# Reshaping a minibinder against Hydrogenophaga glutathione peroxidase

The binding site on glutathione peroxidase from Hydrogenophaga mixes hydrophobic side chains with loops bearing acidic and basic groups. A binder must cover the greasy surface without stranding those charges away from water.

Target sequence: MSDTARPELPDHLSIDPRSPHHVAAVFEHDIGIRFNGKERFDVAEYCISEGWVKVQSSKTVDRRGQPVLIQLKGPVEVFYR

Starting binder: DLEVIRQLLELRRIFMSGDRSEVPRIRRELRRLRREHPGFSEGATFLLKAVGLGPSSFAGRALVMAMEAFIEEELEEIRRNQ

Structure prediction before any mutation:
């Protein structure tokens, strides 16, 4: 099935503008991310082909003051709302 | 520039409050900052629509991170130019 009506959602995407996987044009749209069949709202980065998401920890920050990311392995589905 | 940092921190605070009546103001101020500060414009152009999606959305969290990244860059530039 082709998703040609809007820009194709990337296989690998990060919300971090310093990441090489940040694709600003995609963020013009509302995006949902489902992990293990359940929608998550804490995802900062995903990769469909490798089957993982990185979710933001609410309790810890890194050396730069940004939330620590926790990697979860499993099936990933992304979609435009 | 410390004034840009203050302005971005205030816009971030208002955006995070989730007050949808502030969306037009946030967009207007981000457009102005983009025009006046070319370094800011590289990451912000596509994120103006994220303001309307709100702070909980995937795009809204990307906007917050972009604001924070530009604040960090401005602080680093200030330190380098001391």
């Amino acid at each position: 099935m082709s998703d040609t009506a809007r820009p194709e959602l990337p296989d690998h995407l990060s919300i971090d503008p310093r990441s090489p996987h940040h694709v600003a044009a995609v963020f013009e749209h509302d995006i949902g991310i489902r992990f293990n069949g359940k929608e998550r709202f804490d995802v900062a980065e995903y990769c469909i082909s490798e089957g993982w998401v990185k979710v933001q920890s609410s309790k810890t920050v890194d050396r730069r003051g940004q939330p620590v990311l926790i990697q979860l392995k499993g099936p990933v589905e992304v979609f435009y709302r | 520039d410390l004034e840009v940092i203050r302005q971005l921190l205030e816009l971030r605070r208002i955006f995070m409050s989730g007050d949808r009546s502030e969306v037009p103001r946030i967009r207007r101020e981000l457009r102005r900052l983009r025009r006046e500060h070319p370094g800011f414009s590289e990451g912000a152009t596509f994120l103006l629509k994220a303001v309307g999606l709100g702070p909980s959305s995937f795009a809204g969290r990307a906007l917050v991170m972009a604001m924070e990244a530009f604040i960090e860059e401005e602080l680093e530039e200030i330190r380098r130019n001391q």

None of these binders has been made or assayed; structures and outcomes alike are computed. Each trial mutates the parent, the best design so far.

## Trial 1: F46R+R61M+E72S

Binder F46 rests on target A24, A25 and E28, R61 hydrogen-bonds to target Q56 and the V43 backbone, and E72 pairs with target R18 and R64. This variant is predicted to be a weaker binder than the parent. No reliable pose emerges, so lost polar pairing is only a possible cause.

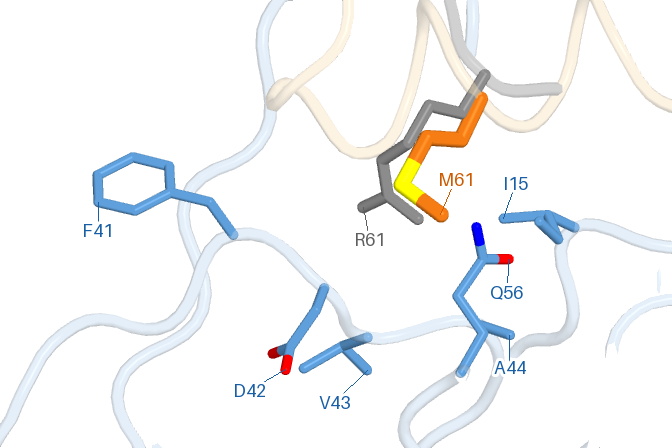
R61M near target D42, V43 and Q56, with the old side chain gray, the new one orange and target residues blue. These views use one predicted model apiece and draw its polar contacts as dashes; only those that persist from model to model count as bonds in the text.

## Trial 2: F46W+L53V+F58R

Binder F46 lies against target A24, A25 and E28, L53 touches target D30, and F58 sits among target L13, I15, F27, I31 and I33. These mutations are expected to weaken the complex greatly. The pose is uncertain, but placing a charge in a hydrophobic pocket is a plausible cost.

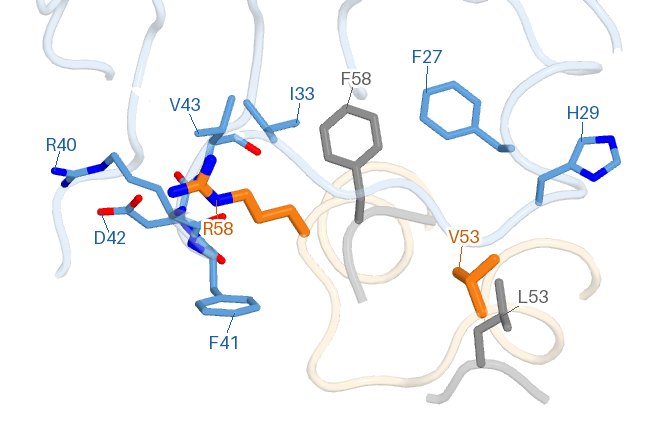
F58R+L53V overlaid on the parent's pose, near target F27, H29 and I33.

## Trial 3: R61V+A62W+E72Q

On binder helix 4, A62 nestles against target I15 and F27, while R61 and E72 supply hydrogen bonds and salt bridges. With all three replaced, the modelled binder holds the target less firmly. Its placement is unresolved; crowding and lost polar contacts could both contribute.

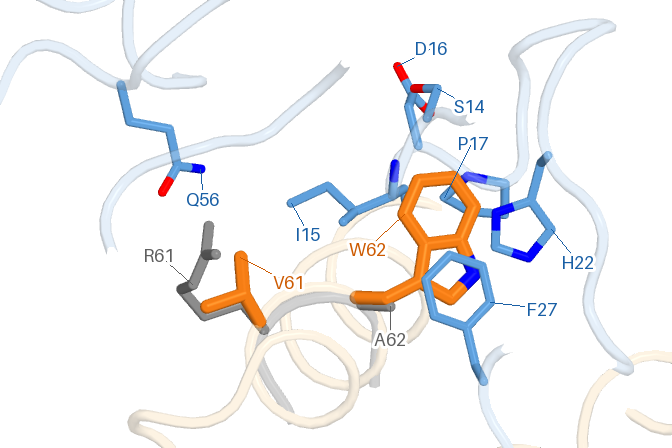
A62W+R61V overlaid on the parent's pose, near target I15, F27 and Q56.

## Trial 4: A50R+M65I+A66F

Binder M65 covers target I15, D16 and P17, while A50 grazes target F27 and A66 grazes target P17. Predicted affinity falls. Without a dependable pose, the cause stays open, though enlarging both alanines may obstruct a close approach.

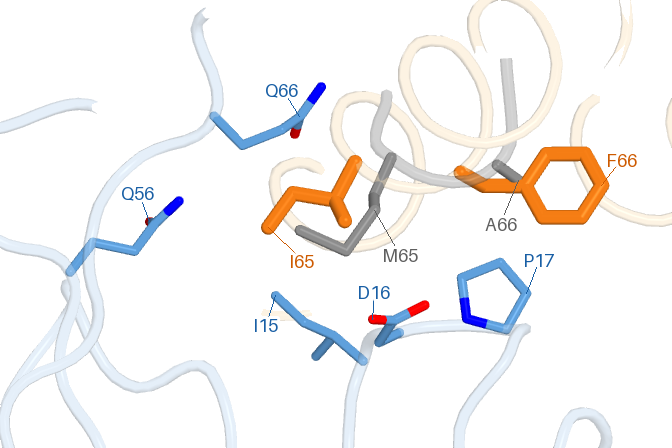
M65I+A66F beside target I15, D16 and P17.

## Trial 5: F58A

Binder F58 fills the pocket lined by target L13, I15, F27, I31 and I33. The alanine variant is predicted to be a far weaker binder. It has no well-defined pose, but this single mutation suggests that burying the ring is central to the interface.

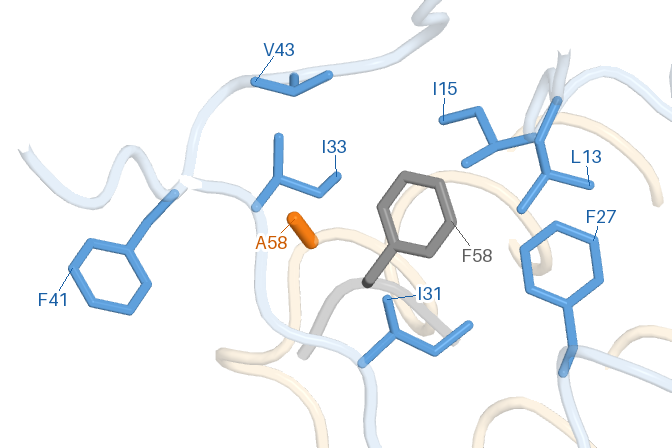
F58A overlaid on the parent's pose, among target L13, I15, F27, I31 and I33.

## Trial 6: E73D

Binder E73, on helix 4, only brushes target R18. Shortening it is expected to leave the complex about as stable as before. D73 forms a salt bridge with target R18, perhaps offset by the cost of shedding water. The starting design remains the parent.

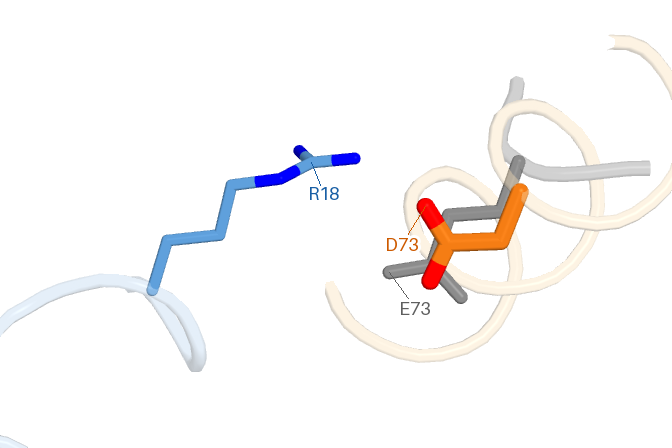
E73D beside target R18.

## Trial 7: S41A+K49R+L53M

On binder helix 3, K49 leans on target E28, L53 meets target D30, and S41 makes no lasting contact. With these mutations, the binder is predicted to hold the target far more firmly.

R49 forms a salt bridge with target E28 and a hydrogen bond to the target F27 backbone, while M53 spans target H29 and D30. A41 still has no steady partner. Elsewhere, binder S57 gains a hydrogen bond to target D30, and binder F46 loses its packing. Arginine's multiple donors and methionine's flexible reach probably suit this loop, although no mutation is isolated. All three carry forward.

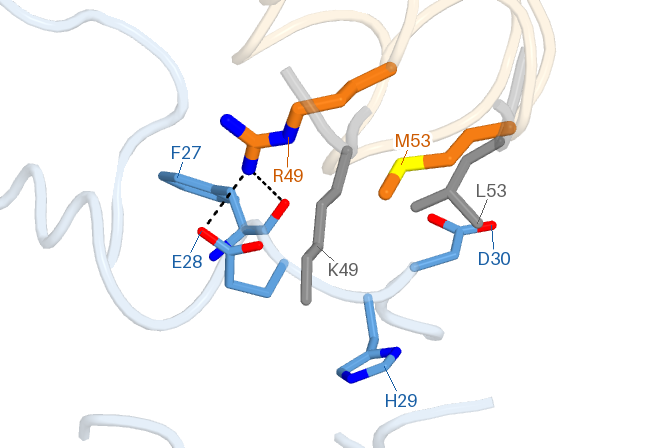
K49R+L53M along target F27, E28, H29 and D30.

## Trial 8: F58H+L63Y

Binder F58 now also reaches target V43, A44 and Y46, and binder L63 skims target F27. These mutations reduce computed affinity. H58 touches target I31, I33, F41 and V43 but gives up much of the pocket, while Y63 adds only glancing contacts. The binder also loses the R49 salt bridge and S57 hydrogen bond. Histidine is probably too small and polar here.

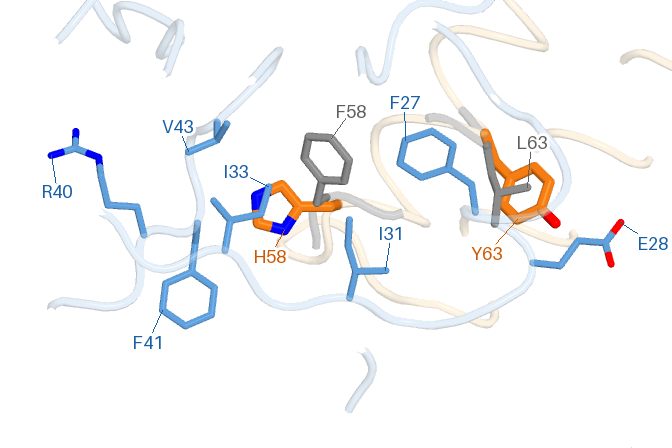
F58H+L63Y near target F27, I31, I33 and V43.

## Trial 9: E73D

In the current parent, binder E73 has no stable target contact. The aspartate variant is predicted to be a stronger binder. D73 again pairs with target R18, and now the binder's A69 backbone bonds to that arginine too, while binder R61 bonds to the target F41 backbone. These extra bonds may explain the difference from trial 6: a mutation's value can depend on its background. D73 is kept.

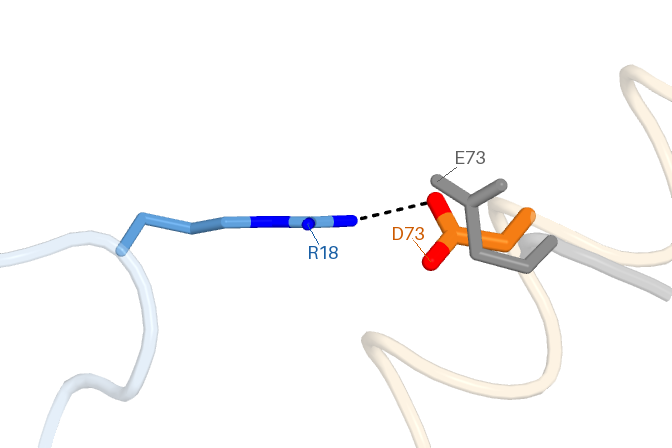
E73D next to target R18.

## Trial 10: R49K+F58L+A62I

Binder R49 pairs with target E28, F58 occupies the pocket, and A62 abuts target I15 and F27. This combination is expected to weaken the complex severely. No trustworthy pose results; leucine may underfill the pocket while isoleucine crowds its rim.

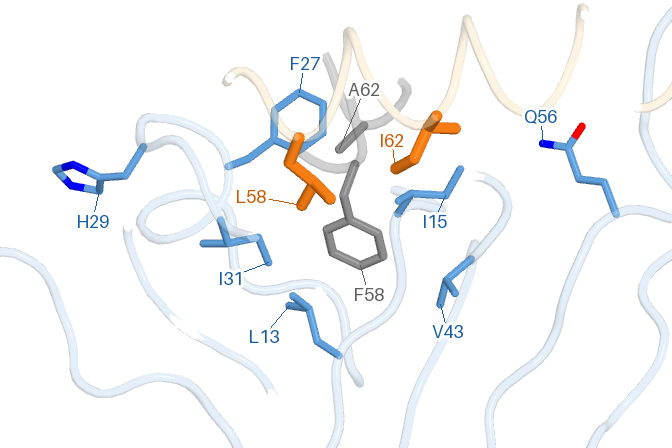
F58L+A62I among target L13, I15, F27 and I31.

## Trial 11: S56F+A62Y

Binder S56, in a loop, lightly touches target F41, and A62 faces target I15 and F27. With aromatics at both positions, the modelled binder holds the target much less firmly. The geometry is uncertain, but tyrosine may not fit where a methyl group does.

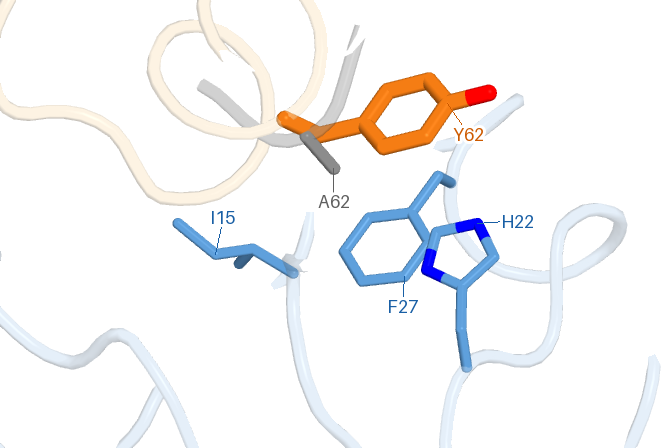
A62Y near target I15, H22 and F27.

## Trial 12: A59H

Binder A59 presses against target F27, and its backbone hydrogen-bonds to target D30. Predicted affinity drops sharply. The variant cannot be placed reliably; a likely reading is that this close approach leaves no room for a ring.

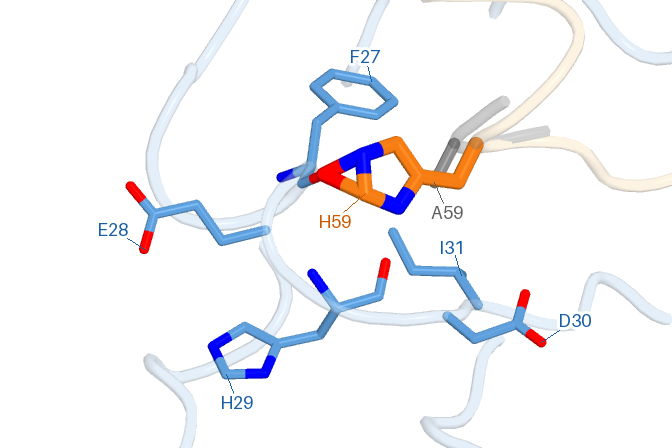
A59H near target F27, D30 and I31.

## Trial 13: M65K+D73I

Binder M65 lies across target I15, D16 and P17, and D73 pairs with target R18. This variant is predicted to bind more weakly. K65 retains the packing and adds a hydrogen bond to target Q66, but I73 loses the salt bridge, and the hydrogen bonds gained in trial 9 disappear. Releasing target R18 probably outweighs any benefit from lysine.

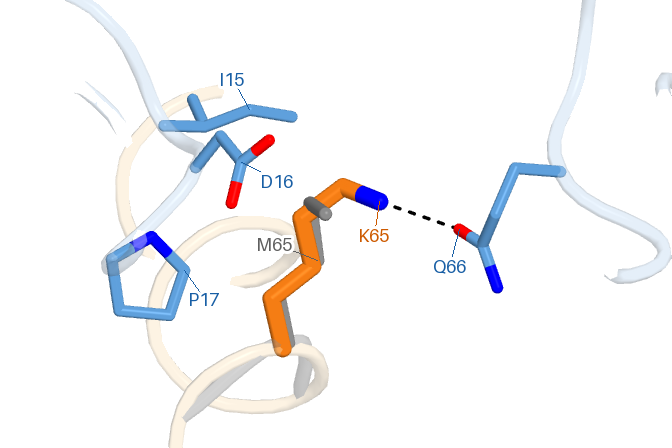
M65K beside target I15, D16, P17 and Q66.

## Trial 14: E72W

Binder E72 forms salt bridges with target R18 and R64. Tryptophan is expected to weaken the complex. W72 merely grazes target R18, and binder A69 loses its backbone bond to that residue. An aromatic face seems a poor substitute for negative charge here.

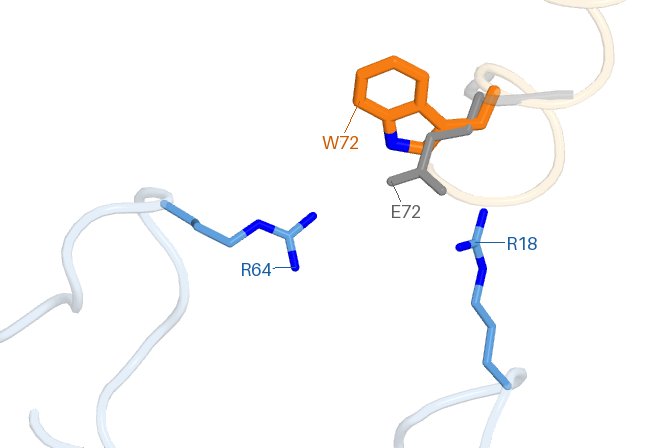
E72W near target R18 and R64.

## Trial 15: A69P+D73N

Both binder residues engage target R18, A69 through its backbone and D73 through its charge. With these mutations, the binder is predicted to hold the target far less firmly. Neither new residue keeps a steady contact, and packing shifts elsewhere. Proline probably distorts helix 4, and neutral asparagine cannot form a salt bridge.

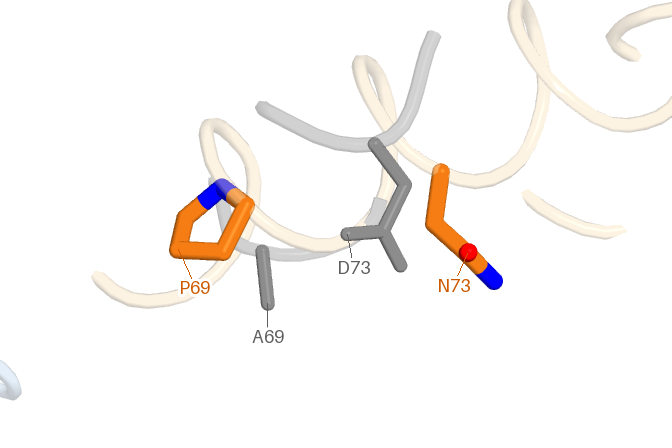
A69P+D73N, with the parent overlaid on the variant's pose and no target residue close enough to draw.

## Trial 16: A62I

Binder A62 points its methyl group at target I15 and F27. This mutation alone causes a large loss of computed affinity. Although no convincing pose is found, every larger residue tried here belongs to a poorer variant, which suggests a tight space.

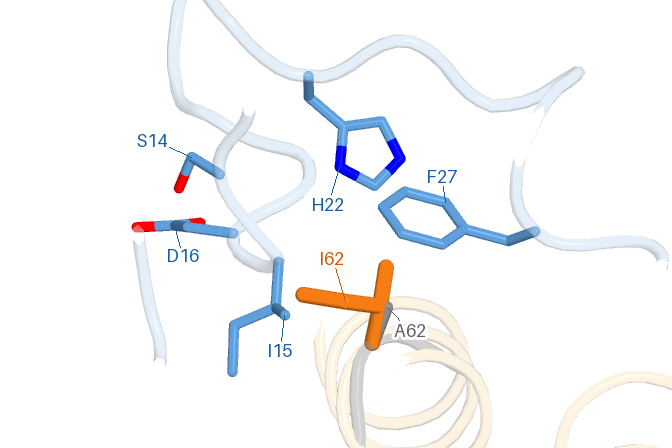
A62I overlaid on the parent's pose, near target I15, H22 and F27.

## Trial 17: L63N+M65R

Binder L63 makes marginal contact with target F27, and M65 covers target I15, D16 and P17. This variant is predicted to be a stronger binder.

N63 hydrogen-bonds to the target F27 backbone. R65 lies along target D16, P17 and Q66 and forms a salt bridge with that aspartate. Packing increases around target E28 and D30, though binder R61 loses its bond to the target F41 backbone. Both mutations plausibly help by pairing with polar groups, but their shares cannot be separated. Both are kept.

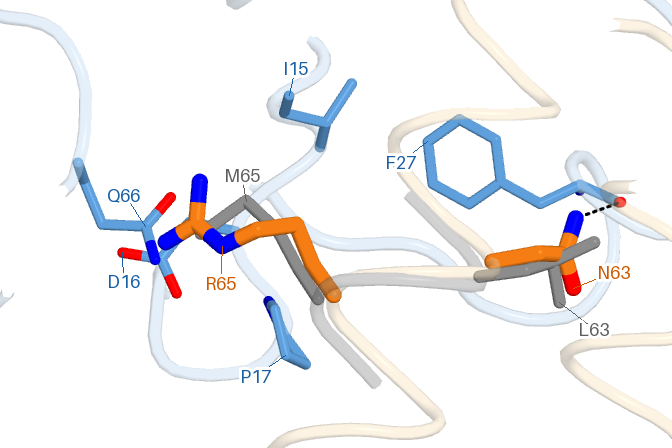
L63N+M65R near target D16, P17, F27 and Q66.

## What the predictions favor

The best design carries S41A+K49R+L53M+L63N+M65R+E73D. It has a confidently modelled interface and is predicted to bind far more strongly than the start.

Final binder: DLEVIRQLLELRRIFMSGDRSEVPRIRRELRRLRREHPGFAEGATFLLRAVGMGPSSFAGRANVRAMEAFIEDELEEIRRNQ

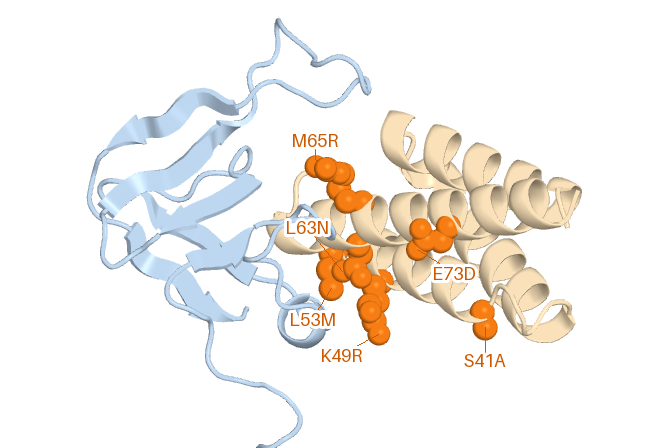
The final complex, with the target pale blue, the binder pale orange and side chains that differ from the start as orange spheres.

The predictions favor a snug hydrophobic center on binder helix 4: phenylalanine at 58 to fill the target pocket, and alanines at 59 and 62 to fit against target F27.

Around it, they favor side chains matched to the target's polar rim. Binder arginines at 49 and 65 pair with target E28 and D16, and binder M53 covers target H29 and D30. Binder S57 hydrogen-bonds to target D30, R61 to target Q56 and the V43 backbone, and N63 to the target F27 backbone. Target R18 is best served by binder E72, D73 and the backbone of A69.

The changes to avoid in the binder are a smaller or polar residue at 58, added bulk at 59 or 62, loss of the acids at 72 and 73, and probably proline within helix 4.